Side-chain changes in a nanobody designed against acyl carrier protein

Target, acyl carrier protein from Bacteroidota: MSEIAEKVKAIIIDKLGVEASEVTPEASFTNDLGADSLDTVELIMEFEKEFNVSIPDDQAENIGTVGQAISYLEEHAK

Starting nanobody: QVQLVESGGGLVQTGDSLRLSCAASGRTDDIDLMGWFRQAPGKERELVAAIRMGGGSPYYADFAKGRFTISRDNAKNMLYLRMSSLKPEDTAVYYCAAVELDPWPYGDRIRFYWGQGTQVTVSS

Structure prediction before any mutation:
């Protein structure tokens, strides 16, 4: 698992209060991990801050699973 | 589908207060969260404050706690941000935002709606 993937999982566990075993690449933030609207916005902002990256709205709207978040960040984080 | 129009920005002095307003229209019944973001030149957009449509305590970023108050008027579809004790570092474009969770036809997605932004400039 990449360093980015480990950091992303840690952020999700902390923000959503879920078990590490629940944070799989296929897990949906809203349907599987129980994120509400504010949780989701906070996650996006934390990802931008942690990885010093911009996540435009059209990209954020397409990030529904943990794996999608990791893929985006691995491509765009510097 | 949802339109947001901000007003109330302007040029003020350090220590002043200012109230921003956001008028929401269109299909607002499916909105789950409304809030204020800000963006200063050369910086990333940051969340200032937010209110869940379903209730609960408002969210405030650390820099906003004790100085800013978010509120809404459901009957008029208005969202407000009262800013007090303003500082030059509060200078930014302030955007009203609305968030829809699981918009049709795409489940487990998030949709953002943004206003045009209103400039707040705080001089020393």
């Amino acid at each position: 698992m990449s360093e980015i993937a480990e950091k992303v999982k840690a952020i999700i566990i902390d923000k959503l209060g879920v078990e590490a075993s629940e944070v799989t690449p296929e897990a949906s933030f809203t349907n599987d991990l129980g994120a509400d609207s504010l949780d989701t916005v906070e996650l996006i902002m934390e990802f931008e801050k942690e990885f010093n990256v911009s996540i435009p709205d059209d990209q954020a709207e397409n990030i529904g699973t943990v794996g999608q978040a990791i893929s985006y960040l691995e491509e765009h984080a510097k | 589908q949802v339109q947001l129009v901000e007003s109330g920005g302007g040029l003020v002095q350090t220590g002043d207060s200012l109230r921003l307003s956001c008028a929401a229209s269109g299909r607002t019944d499916d909105i789950d969260l409304m809030g204020w973001f800000r963006q200063a030149p050369g910086k990333e957009r940051e969340l200032v404050a937010a209110i869940r449509m379903g209730g609960g305590s408002p969210y405030y970023a650390d820099f906003a706690k004790g100085r800013f108050t978010i509120s809404r008027d459901n009957a008029k579809n208005m969202l407000y941000l009262r800013m007090s004790s303003l500082k030059p570092e509060d200078t930014a474009v302030y955007y009203c935002a609305a968030v829809e969770l699981d918009p049709w036809p795409y489940g487990d997605r998030i949709r953002f709606y943004w206003g045009q932004g209103t400039q707040v400039t705080v001089s020393s």

All structures and binding effects described here were computed, and none is an experimental finding. Numbering is sequential along each chain rather than by an antibody scheme. Residues belong to the nanobody unless marked as the target's.

The site centred on a largely helical surface, where target L38, V41, I44 and M45 lay among the acidic target residues D36, E42, E48, D57 and E61. Target S28, T30 and N31 formed a polar edge. The starting nanobody approached with all three CDRs and several framework residues.

Trial 1. Owing to F112R in CDR3, the predicted complex weakened. F112 had rested against target V41, I44 and D57, whereas the variant could not be placed reliably. Despite the nearby acid, a charged side chain probably made a poor cover for the two hydrophobic residues. The starting design was retained.

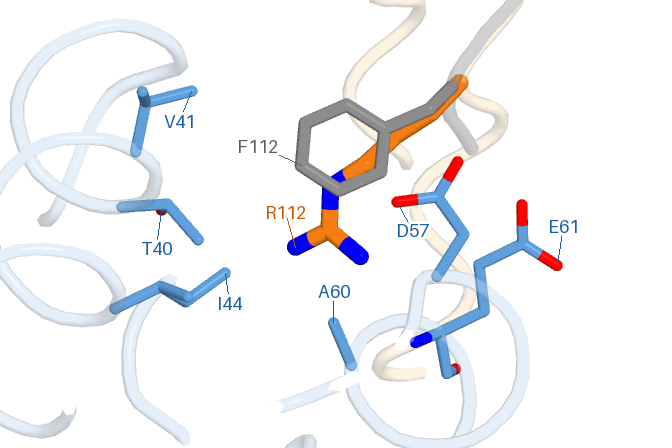
F112R overlaid on the earlier pose near target V41, I44 and D57, with the old side chain gray, the new one orange and target residues blue. Each close-up shows one of several predicted models, with close polar atoms joined by dashes; the description keeps to bonds found in a majority of the models.

Trial 2. Our model suggested that R52N with F112K greatly hindered recognition of the target. R52, in CDR2, had formed a salt bridge with target D36 and lain against target L38. Asparagine cannot supply that charge, and lysine again put a cation at a hydrophobic contact. Either could have contributed, but no dependable pose emerged.

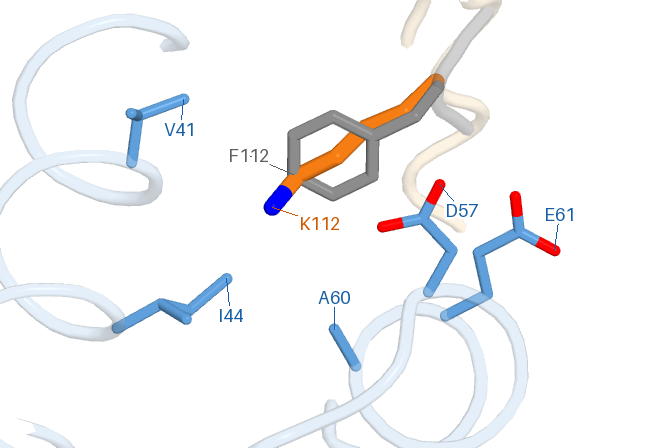
F112K overlaid on the earlier pose near target V41, I44 and D57.

Trial 3. D108S in CDR3 was a predicted winner for binding. The aspartate had leaned on target S28; the serine instead sat against target T30 and hydrogen-bonded to it. A small, neutral side chain plausibly suited this polar edge, and removing a negative charge may have helped against an acidic protein. This became the best design so far.

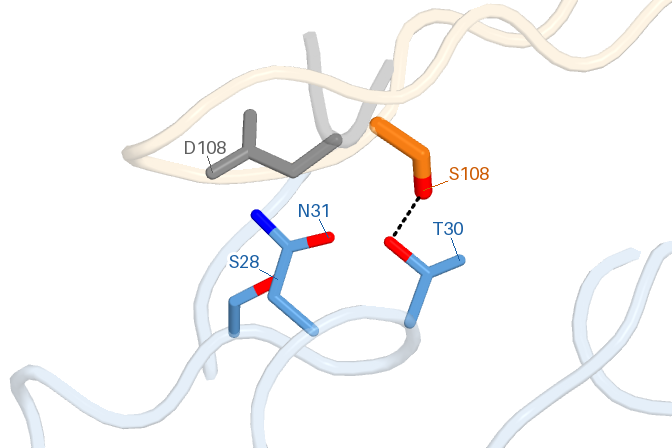
D108S with target S28, T30 and N31.

Trial 4. Together, L33F, R52V, L101T and P103V pushed predicted binding sharply downward. L33, in CDR1, had contacted target S37 and L38, while L101, in CDR3, had covered target T30, D36 and S37. P103 had only grazed target N31. With both leucines and the R52 salt bridge removed, the pose was uncertain and no single cause could be identified.

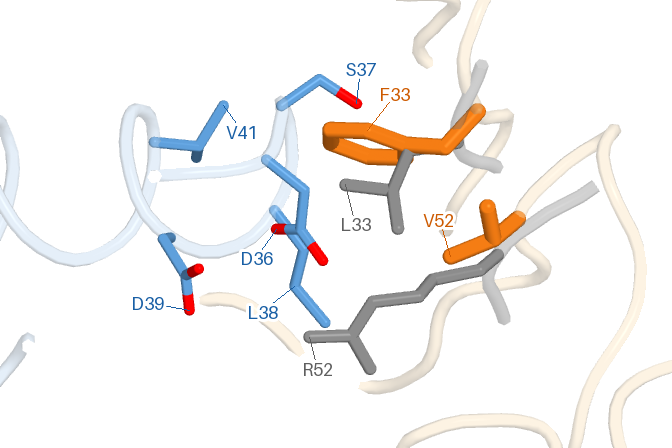
L33F and R52V with target D36, S37 and L38.

Trial 5. Predicted binding under S57A, W104L, Y106N and G107S was improved. In CDR3, S107 settled against target G64, which glycine had only brushed. N106 remained peripheral, and L104 lacked the backbone hydrogen bond that W104 had made to target N31. Position 57, in CDR2, made no lasting contact. Elsewhere, R45 gained a salt bridge with target E48. Shedding two bulky rings may have eased the loop's fit, although no change was isolated. All four were carried forward.

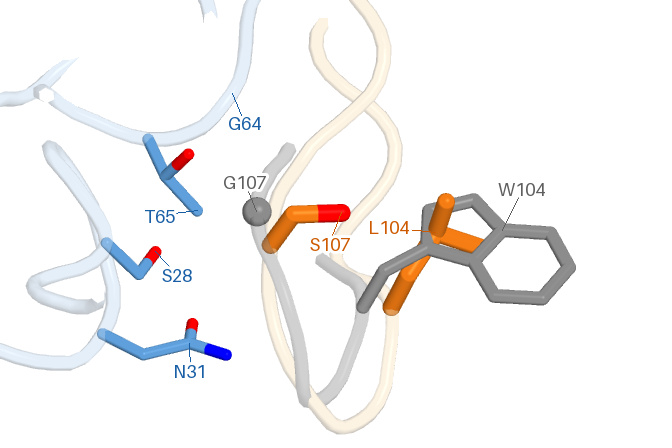
G107S and W104L with target S28, N31, G64 and T65.

Trial 6. The computed effect of R52Y with D102E on binding was positive. Y52 replaced the salt bridge to target D36 with a hydrogen bond and lay against both target D36 and L38, as suits a ring bearing a hydroxyl. Position 102, in CDR3, had no stable contact before or after, making tyrosine the likelier, though unproven, contributor. The R45 salt bridge, the S108 hydrogen bond and the S107 contact with target G64 were lost. The pair was kept, and in this new best design so far the L104 and S107 backbones bonded to target N31.

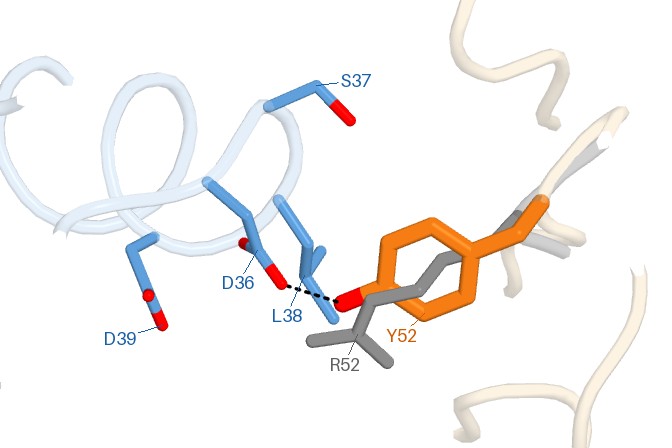
R52Y with target D36, S37, L38 and D39.

Trial 7. Owing to T28L with N106Y, the modelled complex weakened. Position 28, in CDR1, had no persistent contact in either form. The restored tyrosine, like the asparagine, merely skimmed target S28, N31 and T65. These contacts did not explain the decline.

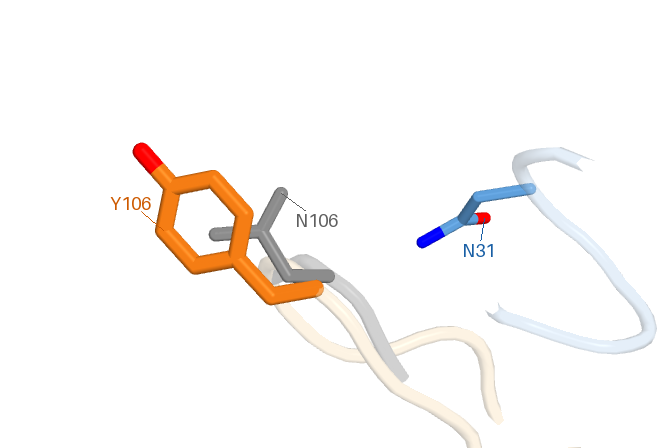
N106Y with target N31.

Trial 8. Our model suggested that D32E, Y52K, S108P and F112Y strongly hindered recognition. No credible pose was obtained. D32, in CDR1, had been marginal, but the other changes removed the ring beside target D36 and L38, constrained the backbone at target T30, and added a hydroxyl near target V41 and I44. Their individual costs could not be separated.

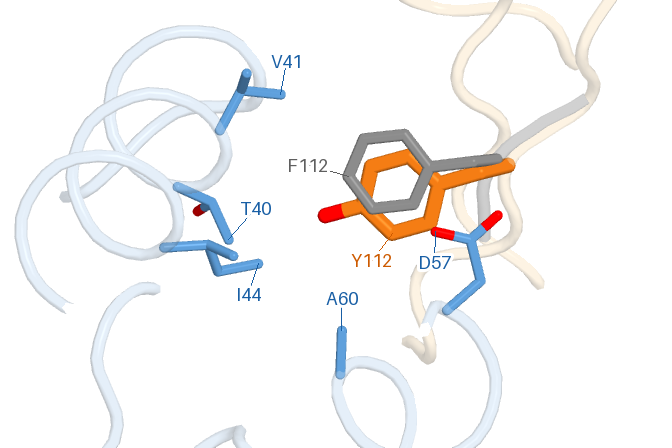
F112Y overlaid on the earlier pose near target V41, I44 and D57.

Trial 9. N106Y alone was a predicted loser for binding, by a wide margin. The tyrosine made only glancing contact with target S28 and N31. S108 regained its hydrogen bond to target T30, but the L104 backbone lost its bond to target N31. The larger ring may have disturbed the loop while adding little contact of its own.

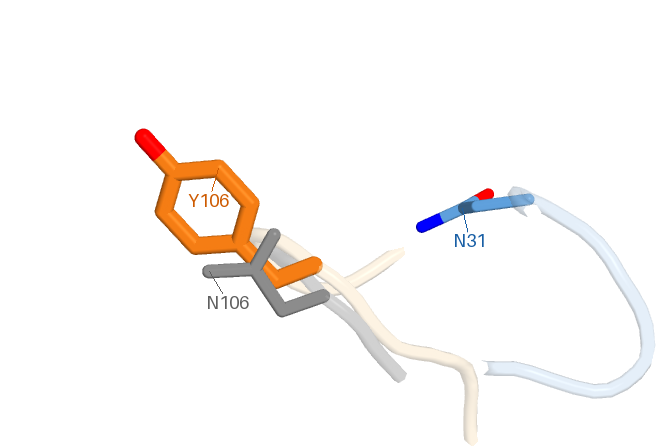
N106Y beside target N31.

Trial 10. In combination, L33V, Y52F, L104F and P105G drove predicted binding far downward. The set shortened the side chain against target S37 and L38, deleted the hydroxyl available to target D36, and probably loosened CDR3 near target N31. Without a trustworthy pose, these remained only possible explanations.

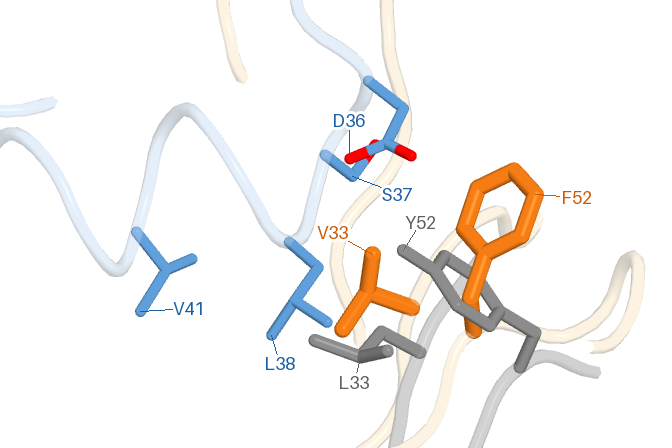
Y52F and L33V with target D36, S37, L38 and V41.

Trial 11. Predicted binding under I110P was severely impaired. I110, in CDR3, had nestled against target T40, I44 and A60, and the variant could not be positioned with confidence. Proline has less hydrophobic reach and restricts the backbone, so lost packing, loop distortion or both may have been responsible.

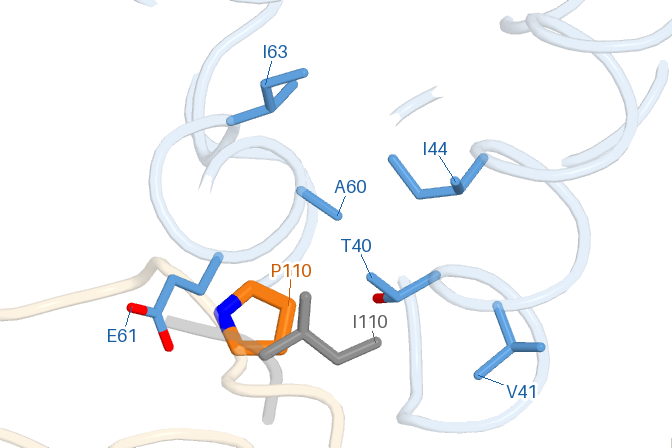
I110P with target T40, I44 and A60.

Trial 12. The computed effect of D29F with N106Y was strongly negative. Position 29, in CDR1, stayed out of regular contact. The Y106 backbone bonded to target N31 while that of L104 let go. L101 left target D36, and framework L47 moved from target M45 to L38, suggesting a shifted interface. N106Y alone had already produced a large decline.

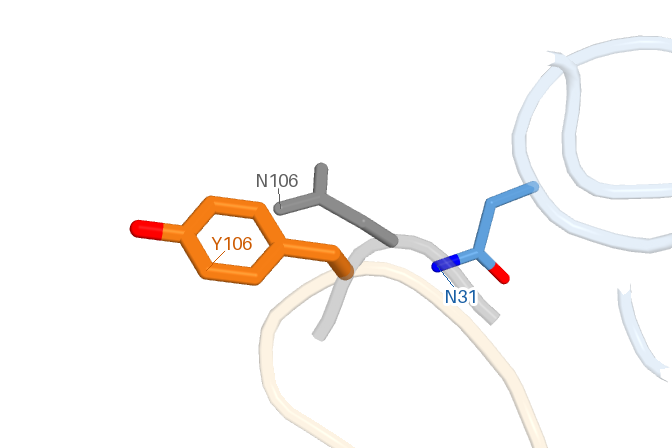
N106Y next to target N31.

Trial 13. Owing to Y52H, N106H, S107T and R111T, the predicted complex weakened greatly. H52 still touched target D36 but lost the hydrogen bond and the contact with target L38. In CDR3, T111 gave up the arginine's salt bridge to target E61, and H106 stayed peripheral. T107 added hydrogen bonds to target S28 and Q68, apparently too little to offset the losses.

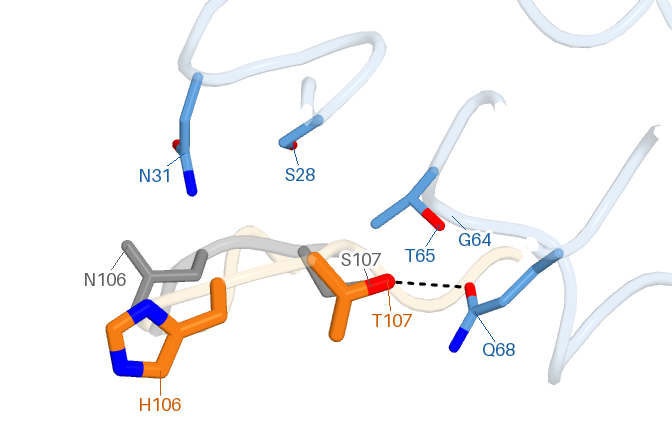
S107T and N106H with target S28, N31, G64, T65 and Q68.

Trial 14. Our model suggested that G55D with N106Y hindered recognition. Position 55, in CDR2, never engaged the target steadily, and Y106 only brushed it. L47, L101 and L104 lost the same contacts as in trial 12. The decline was milder than with N106Y alone, which the contacts did not explain.

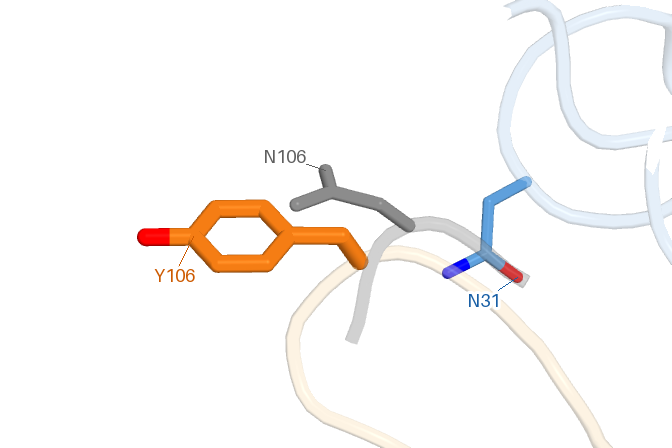
N106Y near target N31.

Trial 15. The set L33T, Y52I, Y59K and F112V was a heavy loser for predicted binding. T33 hydrogen-bonded to target S37. In CDR2, K59 turned the tyrosine's hydrogen bond with target E42 into a salt bridge, but approached the like charge of target K15. I52 and V112 scarcely reached the surfaces their aromatic predecessors had covered. The new polar contacts probably could not replace that packing.

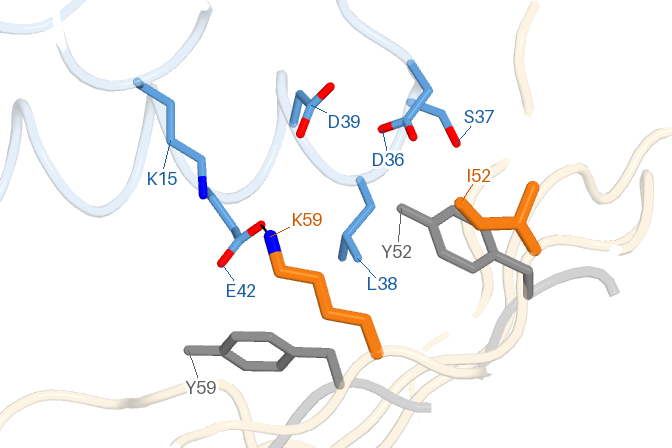
Y59K and Y52I with target K15, D36, L38 and E42.

Trial 16. P105D in CDR3 pushed predicted binding downward. Both residues only grazed target N31, but the backbone bond to that residue passed from L104 to N106, and S108 regained its bond to target T30. Proline may have helped shape the loop, and added negative charge may have been unwelcome near an acidic target.

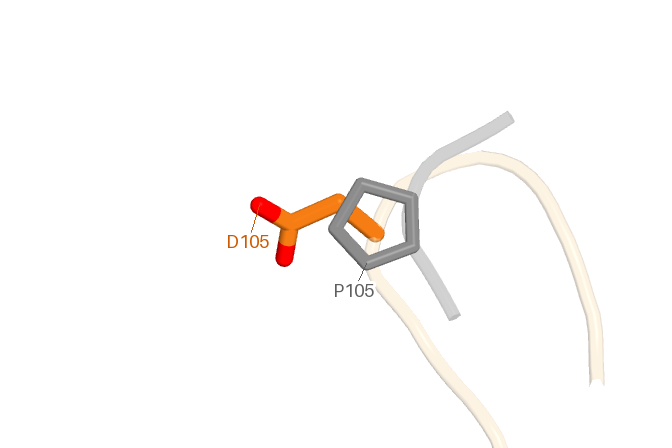
P105D, with no target residue close enough to be drawn.

Trial 17. Predicted binding under L33N was greatly impaired. Leucine had fitted against target S37 and L38, which asparagine hardly reached. D32 gained a hydrogen bond to target S37, but L47, L101 and L104 lost their contacts with target M45, D36 and N31, respectively. A polar amide probably could not stand in for leucine's hydrophobic surface.

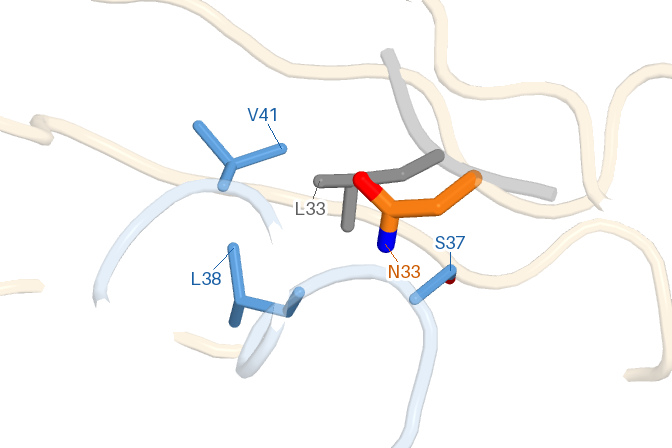
L33N with target S37, L38 and V41.

The best design overall came from trial 6 and carried R52Y, S57A, D102E, W104L, Y106N, G107S and D108S. Its interface was modelled with confidence, and its predicted binding far exceeded that of the start.

Final nanobody: QVQLVESGGGLVQTGDSLRLSCAASGRTDDIDLMGWFRQAPGKERELVAAIYMGGGAPYYADFAKGRFTISRDNAKNMLYLRMSSLKPEDTAVYYCAAVELEPLPNSSRIRFYWGQGTQVTVSS

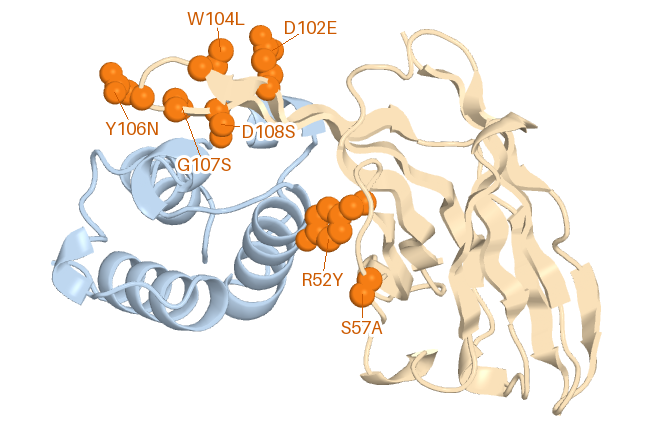
The whole final complex, with the target pale blue, the nanobody pale orange and side chains differing from the start as orange spheres.

The predictions favored a hydrophobic centre, with L33 against target L38, I110 against target T40, I44 and A60, and F112 against target V41 and I44. Single changes supported each of these three. F37, L47 and V99 added cover over target V41 and M45, and L101 lay across target T30, D36 and S37.

Around this centre, the favored design met the target's acids with hydrogen-bond donors or a cation: Y52 at target D36, Y59 at target E42, W114 at target D57 and R111 at target E61. None of these was tested alone. Beside target T30 and N31, the predictions preferred the compact, neutral N106 and S108, with P105 retained. They argued against a cation at 112, a polar amide at 33, proline at 110, tyrosine at 106, aspartate at 105 or 108, and giving up central packing for extra polar contacts.